# Design review: a nanobody against a *Streptomyces decoyicus* tetratricopeptide repeat protein

Target sequence, possibly one domain of the protein: MAASSLDNGSTLSSRHQLGRFLAVAGHAEEALRELRDVISEQEQLHGPDHPRTFDTCYDHACVTGVVCHPRQSRPLLLALERDCRRVLGDEHAQTVRVRERLAAGERPWNASGDE

Starting nanobody (VHH) sequence: QVQLVESGGGLVQAGGSLRLSCAVSGRTFSDLGMGWFRQAPGKEREFVAGISWIGGTTYVADSAKGRFTISRDNAKNSVYLQMDSLKPEDTALYYCAAFYSVTFRPSRGADEADYWGQGTQVTVSS

A model of the two together, with the target as the first chain:
């Protein structure tokens, strides 16, 4: 294989974490752009239903609430909860996380998690 | 609130082409996955083509693969379906659909749509 590691999982995982750090640092628009790019590449690499793609979609929905307003994230989270529940199951940790984020309403989202 | 308005349907001879457009208004277009569905008389609504929010990843139903192309123009808040090599079996009411999702999931079809247009009729004569 060539030395170029264009899209491997560890590279995308690092870029996902960069998106999270940009959001925490107050660079929310840059965070959204990075998260969107990561999602697009994850979709091409392993599809829209892969747990890592869902994880990045969750962060994107939450950061959208920071940039615009928490009510702007709600439709994204509702759709994501439905997709996670359908693909991963009702009791899967990612499904539960989205459901708990929805129940939190306008409470601030934390990039480290809502624990 | 989001509104979807389809246009570009009509009557065309077999082998011909049509280009459907779907204009999106109300909220930010860039947050929506988009798709085209169709319903022939007496049949269930079926997936035709979809496009993810960013990056232009597209999905096309097997019945339309190689003949139909979906695209989007975020600056114009519009989605297009280019239909080439049309066949009589493509005759249907074509619907634009929008999804609150950054990715399009072809396996979910119609029950994932958050918004629907009213449809535009495509009729392909022999």
């Amino acid at each position: 294989m060539a030395a170029s590691s264009l899209d491997n999982g560890s590279t995308l995982s690092s870029r996902h974490q960069l998106g999270r750090f940009l959001a925490v640092a107050g660079h929310a628009e840059e965070a959204l752009r990075e998260l969107r790019d990561v999602i697009s590449e994850q979709e091409q690499l392993h599809g829209p239903d892969h747990p890592r793609t869902f994880d990045t979609c969750y962060d994107h929905a939450c950061v959208t609430g920071v940039v615009c307003h928490p009510r702007q994230s709600r439709p994204l989270l509702l759709a994501l909860e439905r997709d996670c529940r359908r693909v991963l199951g009702d009791e899967h940790a990612q499904t539960v996380r989205v459901r708990e984020r929805l129940a939190a309403g306008e409470r601030p989202w934390n990039a480290s998690g809502d624990e | 609130q989001v509104q979807l308005v389809e246009s570009g349907g009509g009557l065309v001879q077999a082998g011909g082409s049509l280009r459907l457009s779907c204009a999106v208004s109300g909220r930010t277009f860039s947050d929506l996955g988009m798709g085209w569905f169709r319903q022939a008389p007496g049949k269930e609504r079926e997936f035709v083509a979809g496009i993810s929010w960013i990056g232009g990843t597209t999905y096309v139903a097997d019945s339309a693969k190689g003949r139909f192309t979906i695209s989007r123009d975020n600056a114009k808040n519009s989605v297009y379906l280019q239909m080439d090599s049309l066949k009589p079996e493509d005759t249907a009411l074509y619907y634009c659909a929008a999804f609150y999702s950054v990715t399009f999931r072809p396996s979910r079809g119609a029950d994932e749509a958050d918004y629907w247009g009213q449809g535009t009729q495509v009729t392909v004569s022999s």

The site lay mostly on helices of the target. It combined charged residues (Arg36, Glu43, Asp83, Arg86) with nonpolar ones (Ile39, Phe54, Pro75, Leu76) and a loop carrying Pro48 and Asp49. Numbering runs sequentially along each chain and follows no antibody scheme.

At the start, the binder's CDR1 paired Asp31 with target Arg36, its CDR2 gathered around target Glu43 and Arg36, and its CDR3 covered the rest. Every structure and binding outcome here was computed, and none was measured. Each design was compared with its parent sequence, the best one up to that point.

## 1. Arginine 108 to glutamate

Replacing arginine 108 with glutamate in CDR3 was predicted to yield a far looser binder. Arg108 had sat near the like charge of target Arg86, so reversing the charge looked helpful on paper, yet the variant could not be docked with confidence. The starting contacts did not explain the loss, and Arg108 stayed.

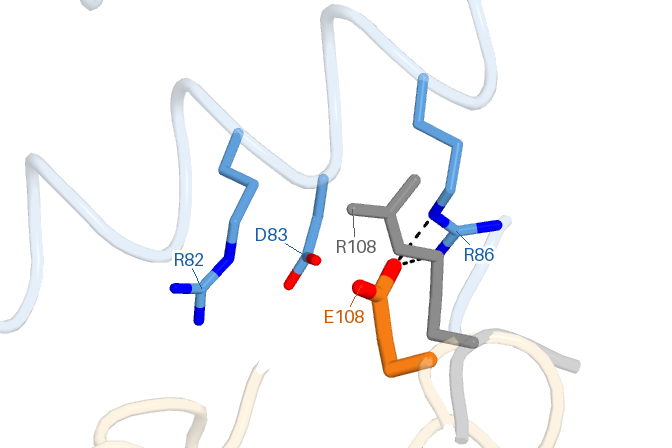
Arginine 108 to glutamate, with the old side chain in gray, the new one in orange, and target Arg82, Asp83 and Arg86 in blue. Throughout, dashed lines are the polar contacts of just the one model drawn; only those that persist from model to model count as bonds in the text.

## 2. Phenylalanine 104 to leucine

Relative to the parent sequence, phenylalanine 104 to leucine in CDR3 was predicted to be highly detrimental to binding. Phe104 had only grazed target Glu43 and Pro48, but with leucine no reliable binding position emerged. The ring may have supported the shape of CDR3 itself, and it was retained.

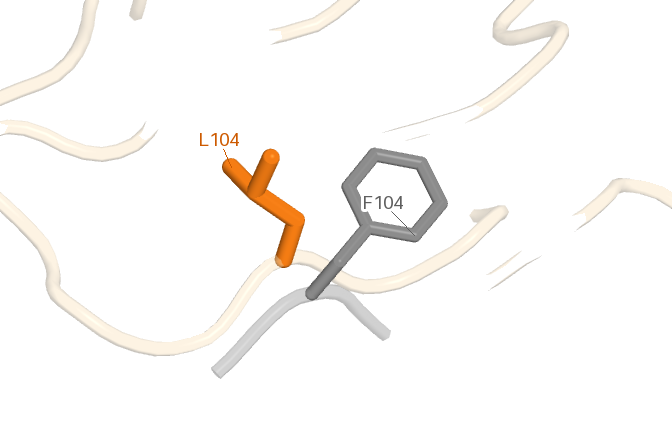
Phenylalanine 104 to leucine, with no target residue near enough to be drawn.

## 3. Serine 52 to threonine

With serine 52 changed to threonine in CDR2, the complex was expected to form much less readily. Ser52 had hydrogen-bonded to target Glu43. Threonine kept a hydroxyl, but the binder's placement became uncertain, perhaps because branching so close to the backbone disturbed the loop. The replacement was dropped.

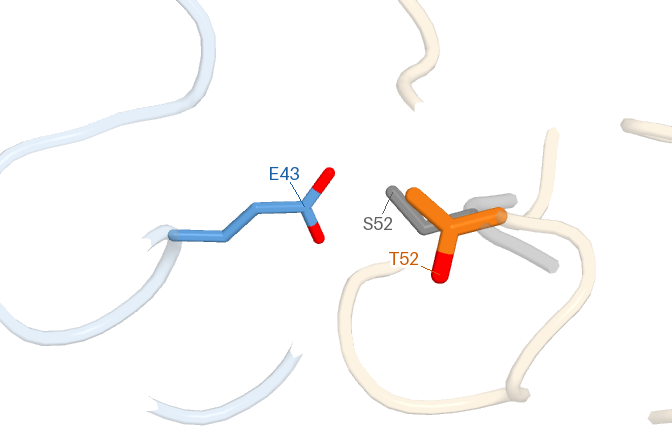
Serine 52 to threonine, beside target Glu43.

## 4. Serine 52 to arginine

For serine 52 to arginine, the direction of predicted binding was downward. The hydrogen bond to target Glu43 became a salt bridge, binder Ser101 gained a hydrogen bond to target Asp83, and binder Arg105 settled against target Asp49. However, packing was lost between binder Thr57 and target Glu43, and between Arg105 and target Phe54. Accommodating the long side chain may have cost more than the charge pair returned, and Ser52 stayed.

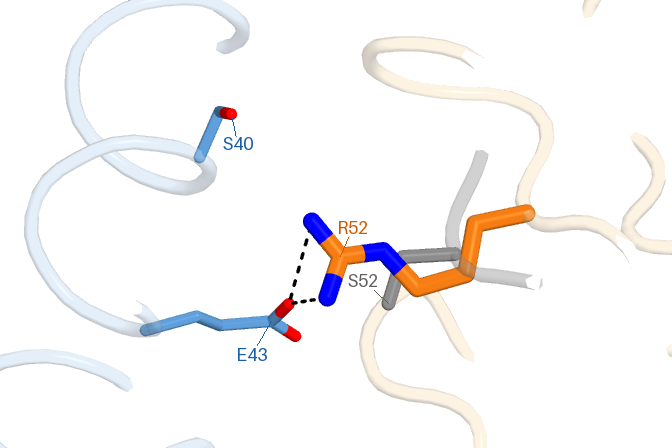
Serine 52 to arginine, with target Ser40 and Glu43.

## 5. Glutamate 112 to glutamine

Modeling suggested that, with glutamate 112 changed to glutamine in CDR3, the binder retained about the same affinity. Glu112 had formed a salt bridge with target Arg86 while lying near the negative charge of target Asp83. Neutral Gln112 only brushed target Arg82, and binder Tyr100 came away from target Leu76. Removing an attraction and a repulsion together may have evened out. The parent sequence was unchanged.

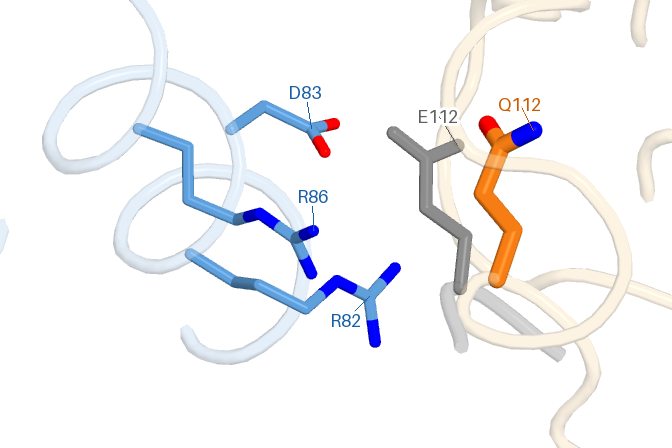
Glutamate 112 to glutamine, with target Arg82, Asp83 and Arg86.

## 6. Tyrosine 100 to arginine

Tyrosine 100 to arginine, applied in CDR3, yielded a looser binder in the prediction. The ring had rested on target Pro75 and Leu76, whereas the arginine variant found no dependable orientation. A flexible, charged side chain was probably a poor cover for this nonpolar patch, and Tyr100 was kept.

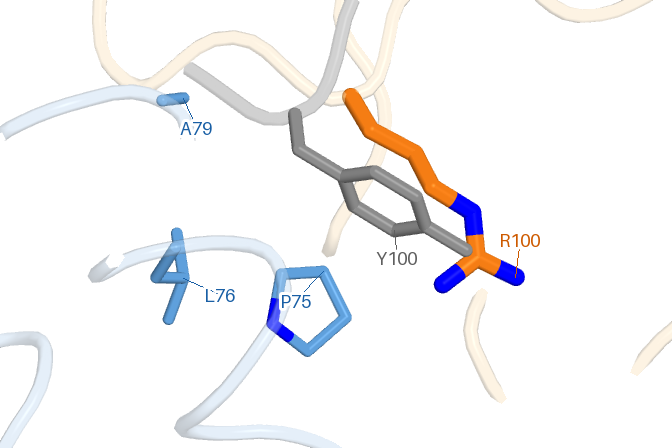
Tyrosine 100 to arginine, with target Pro75, Leu76 and Ala79.

## 7. Isoleucine 54 to asparagine

Isoleucine 54 to asparagine in CDR2 was predicted to benefit binding relative to the parent sequence. Ile54 had leaned on target Arg36, while Asn54 hydrogen-bonded to target Ser40. Its binder neighbor Trp53 gained hydrogen bonds to Ser40 and the Arg36 backbone, and binder Asp31 came against target Leu76, although binder Ser52 lost its bond to target Glu43. A small amide seemed to suit this polar stretch of helix better than a branched hydrocarbon. This design became the parent sequence.

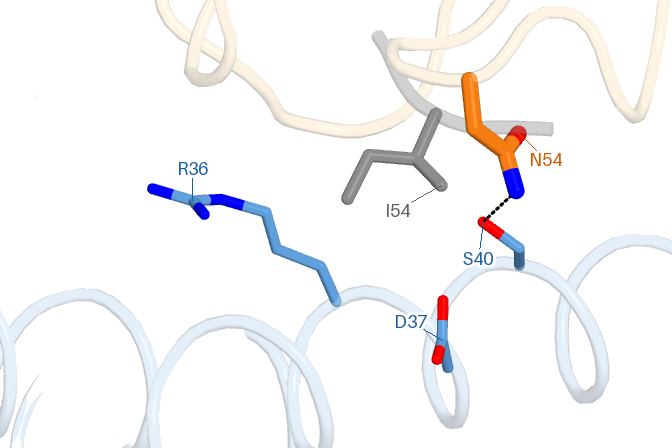
Isoleucine 54 to asparagine, with target Arg36, Asp37 and Ser40.

## 8. Arginine 105 to methionine

With arginine 105 changed to methionine in CDR3, the complex was expected to form more readily. Arg105 had made salt bridges with target Asp49 and Asp83, hydrogen-bonded to the Pro48 backbone, and lain against Pro48, Phe54 and Asp83. Met105 gave up the polar bonds but nestled among the same target residues.

Elsewhere, the backbone of binder Phe104 gained a hydrogen bond to target Glu43, while binder Asp31, Trp53 and Val102 lost their respective interactions with target Leu76, Ser40 and His60. Methionine may have filled the space without the cost of stripping water from a charge. It was carried forward alongside Asn54.

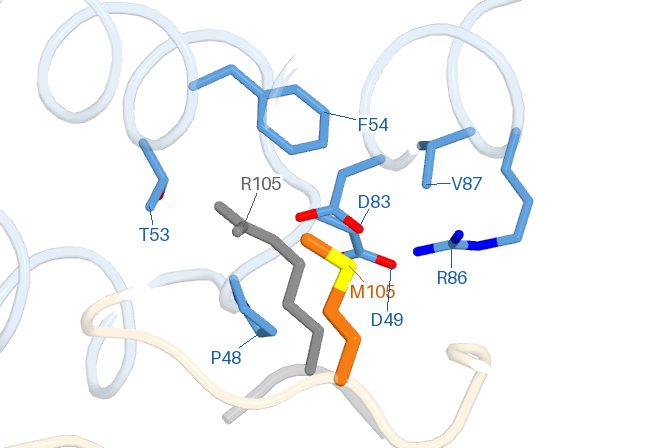
Arginine 105 to methionine, among target residues including Pro48, Asp49, Phe54 and Asp83.

## 9. Threonine 57 to serine

For threonine 57 to serine in CDR2, predicted binding moved upward. Both side chains lay against target Glu43, so the contacts did not account for the gain. Losing a methyl group might have eased the local fit. Ser57 joined Asn54 and Met105 in the parent sequence.

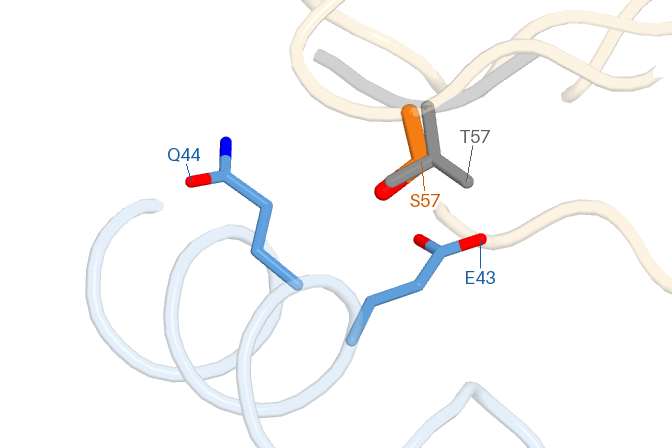
Threonine 57 to serine, with target Glu43 and Gln44.

## 10. Asparagine 54 to lysine

Modeling suggested that, with asparagine 54 changed to lysine, the binder lost a great deal of affinity. Lys54 formed a salt bridge with target Asp37 and still touched Ser40, but no longer hydrogen-bonded to it. Binder Ser30, Asp31 and Ser52 gained hydrogen bonds to target Arg36, His60 and Glu43, respectively.

In CDR3, however, Val102 left target Arg36, Ser107 lost its hydrogen bond to target Arg86, and Arg108 no longer sat near that arginine. The longer side chain may have shifted the binder at the expense of CDR3. Asn54 stayed.

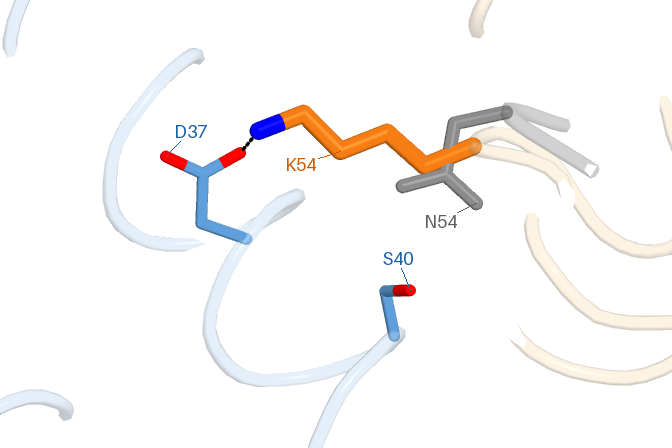
Asparagine 54 to lysine, with target Asp37 and Ser40.

## 11. Tyrosine 59 to leucine

Tyrosine 59 to leucine, applied in CDR2, was computed to yield a much looser binder. Tyr59 had hydrogen-bonded to target Glu43, which a leucine side chain cannot do, and the variant had no well-defined place on the target. The hydroxyl, the ring or both may have been needed. The replacement was discarded.

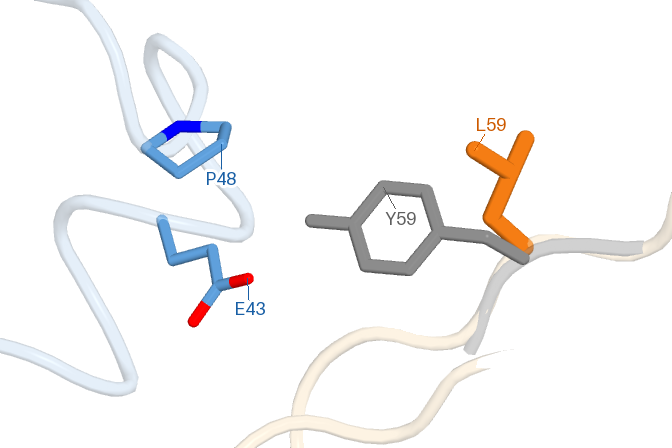
Tyrosine 59 to leucine, with the variant overlaid on the earlier design's pose beside target Glu43 and Pro48.

## 12. Tryptophan 53 to serine

Against the parent sequence, tryptophan 53 to serine in CDR2 was predicted to be strongly detrimental. Trp53 had lain against target Arg36 and hydrogen-bonded to its backbone. Ser53 made no consistent contact, and the binder docked differently. The broad indole ring probably helped set the orientation, and it was retained.

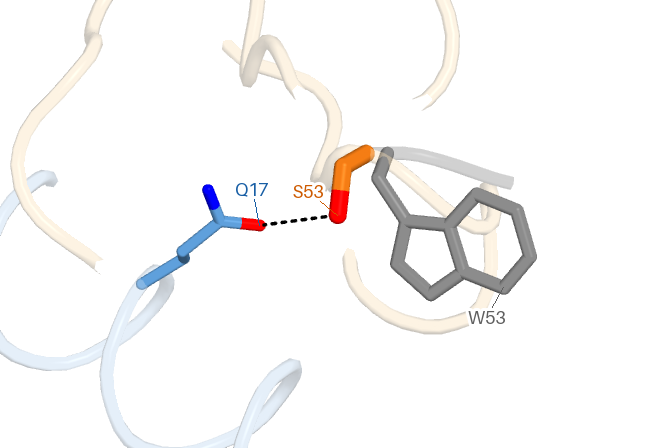
Tryptophan 53 to serine, with the old binder overlaid on the new pose and target Gln17 drawn.

## 13. Phenylalanine 104 to tyrosine

With phenylalanine 104 changed to tyrosine, the complex was expected to form far less readily. Phe104 had bonded to target Glu43 through its backbone, which tyrosine shares, yet the variant could not be placed reliably. That contact therefore offered no explanation. Together with the leucine result, this suggested that the loop depended on the exact shape of phenylalanine, which stayed.

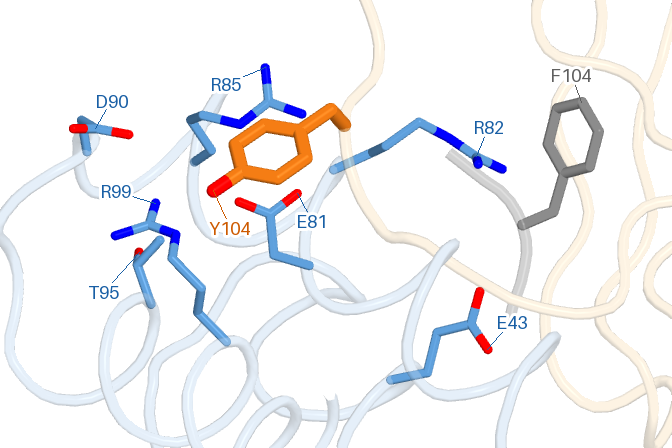
Phenylalanine 104 to tyrosine, with the variant overlaid on the earlier design's pose and target residues including Glu43, Glu81, Arg82 and Arg85.

## 14. Tyrosine 100 to glycine

For tyrosine 100 to glycine, predicted binding moved sharply downward. Where the ring had covered target Pro75 and Leu76, glycine scarcely reached them or Ala79. Binder Trp53 regained its hydrogen bond to target Ser40, but binder Phe104 lost its backbone bond to target Glu43. As with arginine, the nonpolar patch seemed to need the ring, and glycine may also have loosened the loop. Tyr100 remained.

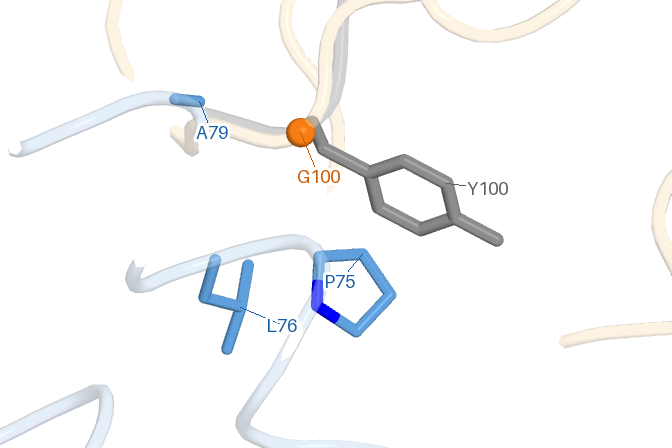
Tyrosine 100 to glycine, with target Pro75, Leu76 and Ala79.

## 15. Arginine 108 to asparagine

Modeling suggested that, with arginine 108 changed to asparagine, the binder lost much of its affinity. In this parent sequence, Arg108 formed a salt bridge with target Asp83 despite the nearby Arg86. The shorter, neutral asparagine gave no trustworthy complex and was not kept. Since glutamate had also fared badly, the position probably needed arginine's reach, its positive charge or both.

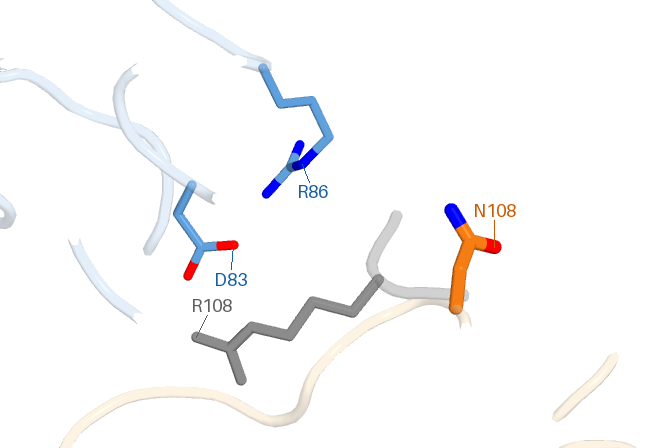
Arginine 108 to asparagine, with target Asp83 and Arg86.

## The resulting design

The best sequence was design 9, combining isoleucine 54 to asparagine, arginine 105 to methionine and threonine 57 to serine. It was predicted to bind far better than the start, with moderate confidence in the modeled interface.

Final sequence: QVQLVESGGGLVQAGGSLRLSCAVSGRTFSDLGMGWFRQAPGKEREFVAGISWNGGSTYVADSAKGRFTISRDNAKNSVYLQMDSLKPEDTALYYCAAFYSVTFMPSRGADEADYWGQGTQVTVSS

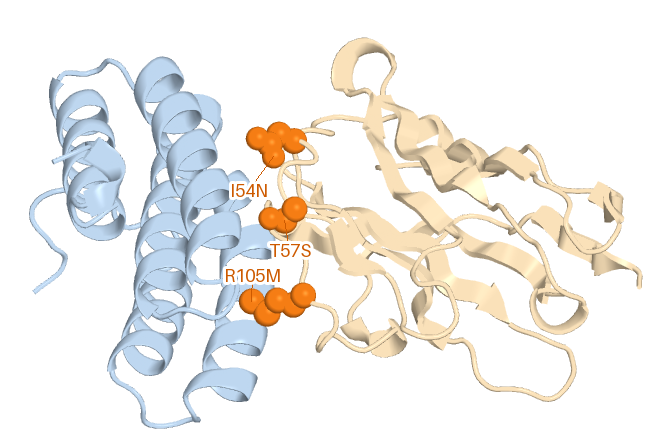
The whole final complex, with the target in pale blue, the binder in pale orange, and side chains that differ from the start as orange spheres.

## What the predictions favored

Along the target helix from Arg36 to Gln44, the predictions favored aromatic Trp53 and Tyr59 in the binder, with small polar residues at 52, 54 and 57. In CDR3 they favored a ring at 100 over target Pro75 and Leu76, phenylalanine at 104, a flexible nonpolar chain at 105 against target Pro48 and Phe54, and arginine at 108 near target Asp83. Binder position 112 tolerated losing its charge. Salt bridges from binder Asp31 and Asp114 to target Arg36 and Arg82, respectively, went untested.

The replacements to avoid were those that altered the aromatic residues, removed Arg108, branched position 52, or put long positive side chains at 52 or 54. New salt bridges were a poor guide to predicted binding, and this target appeared to reward a close fit more than additional charge pairs.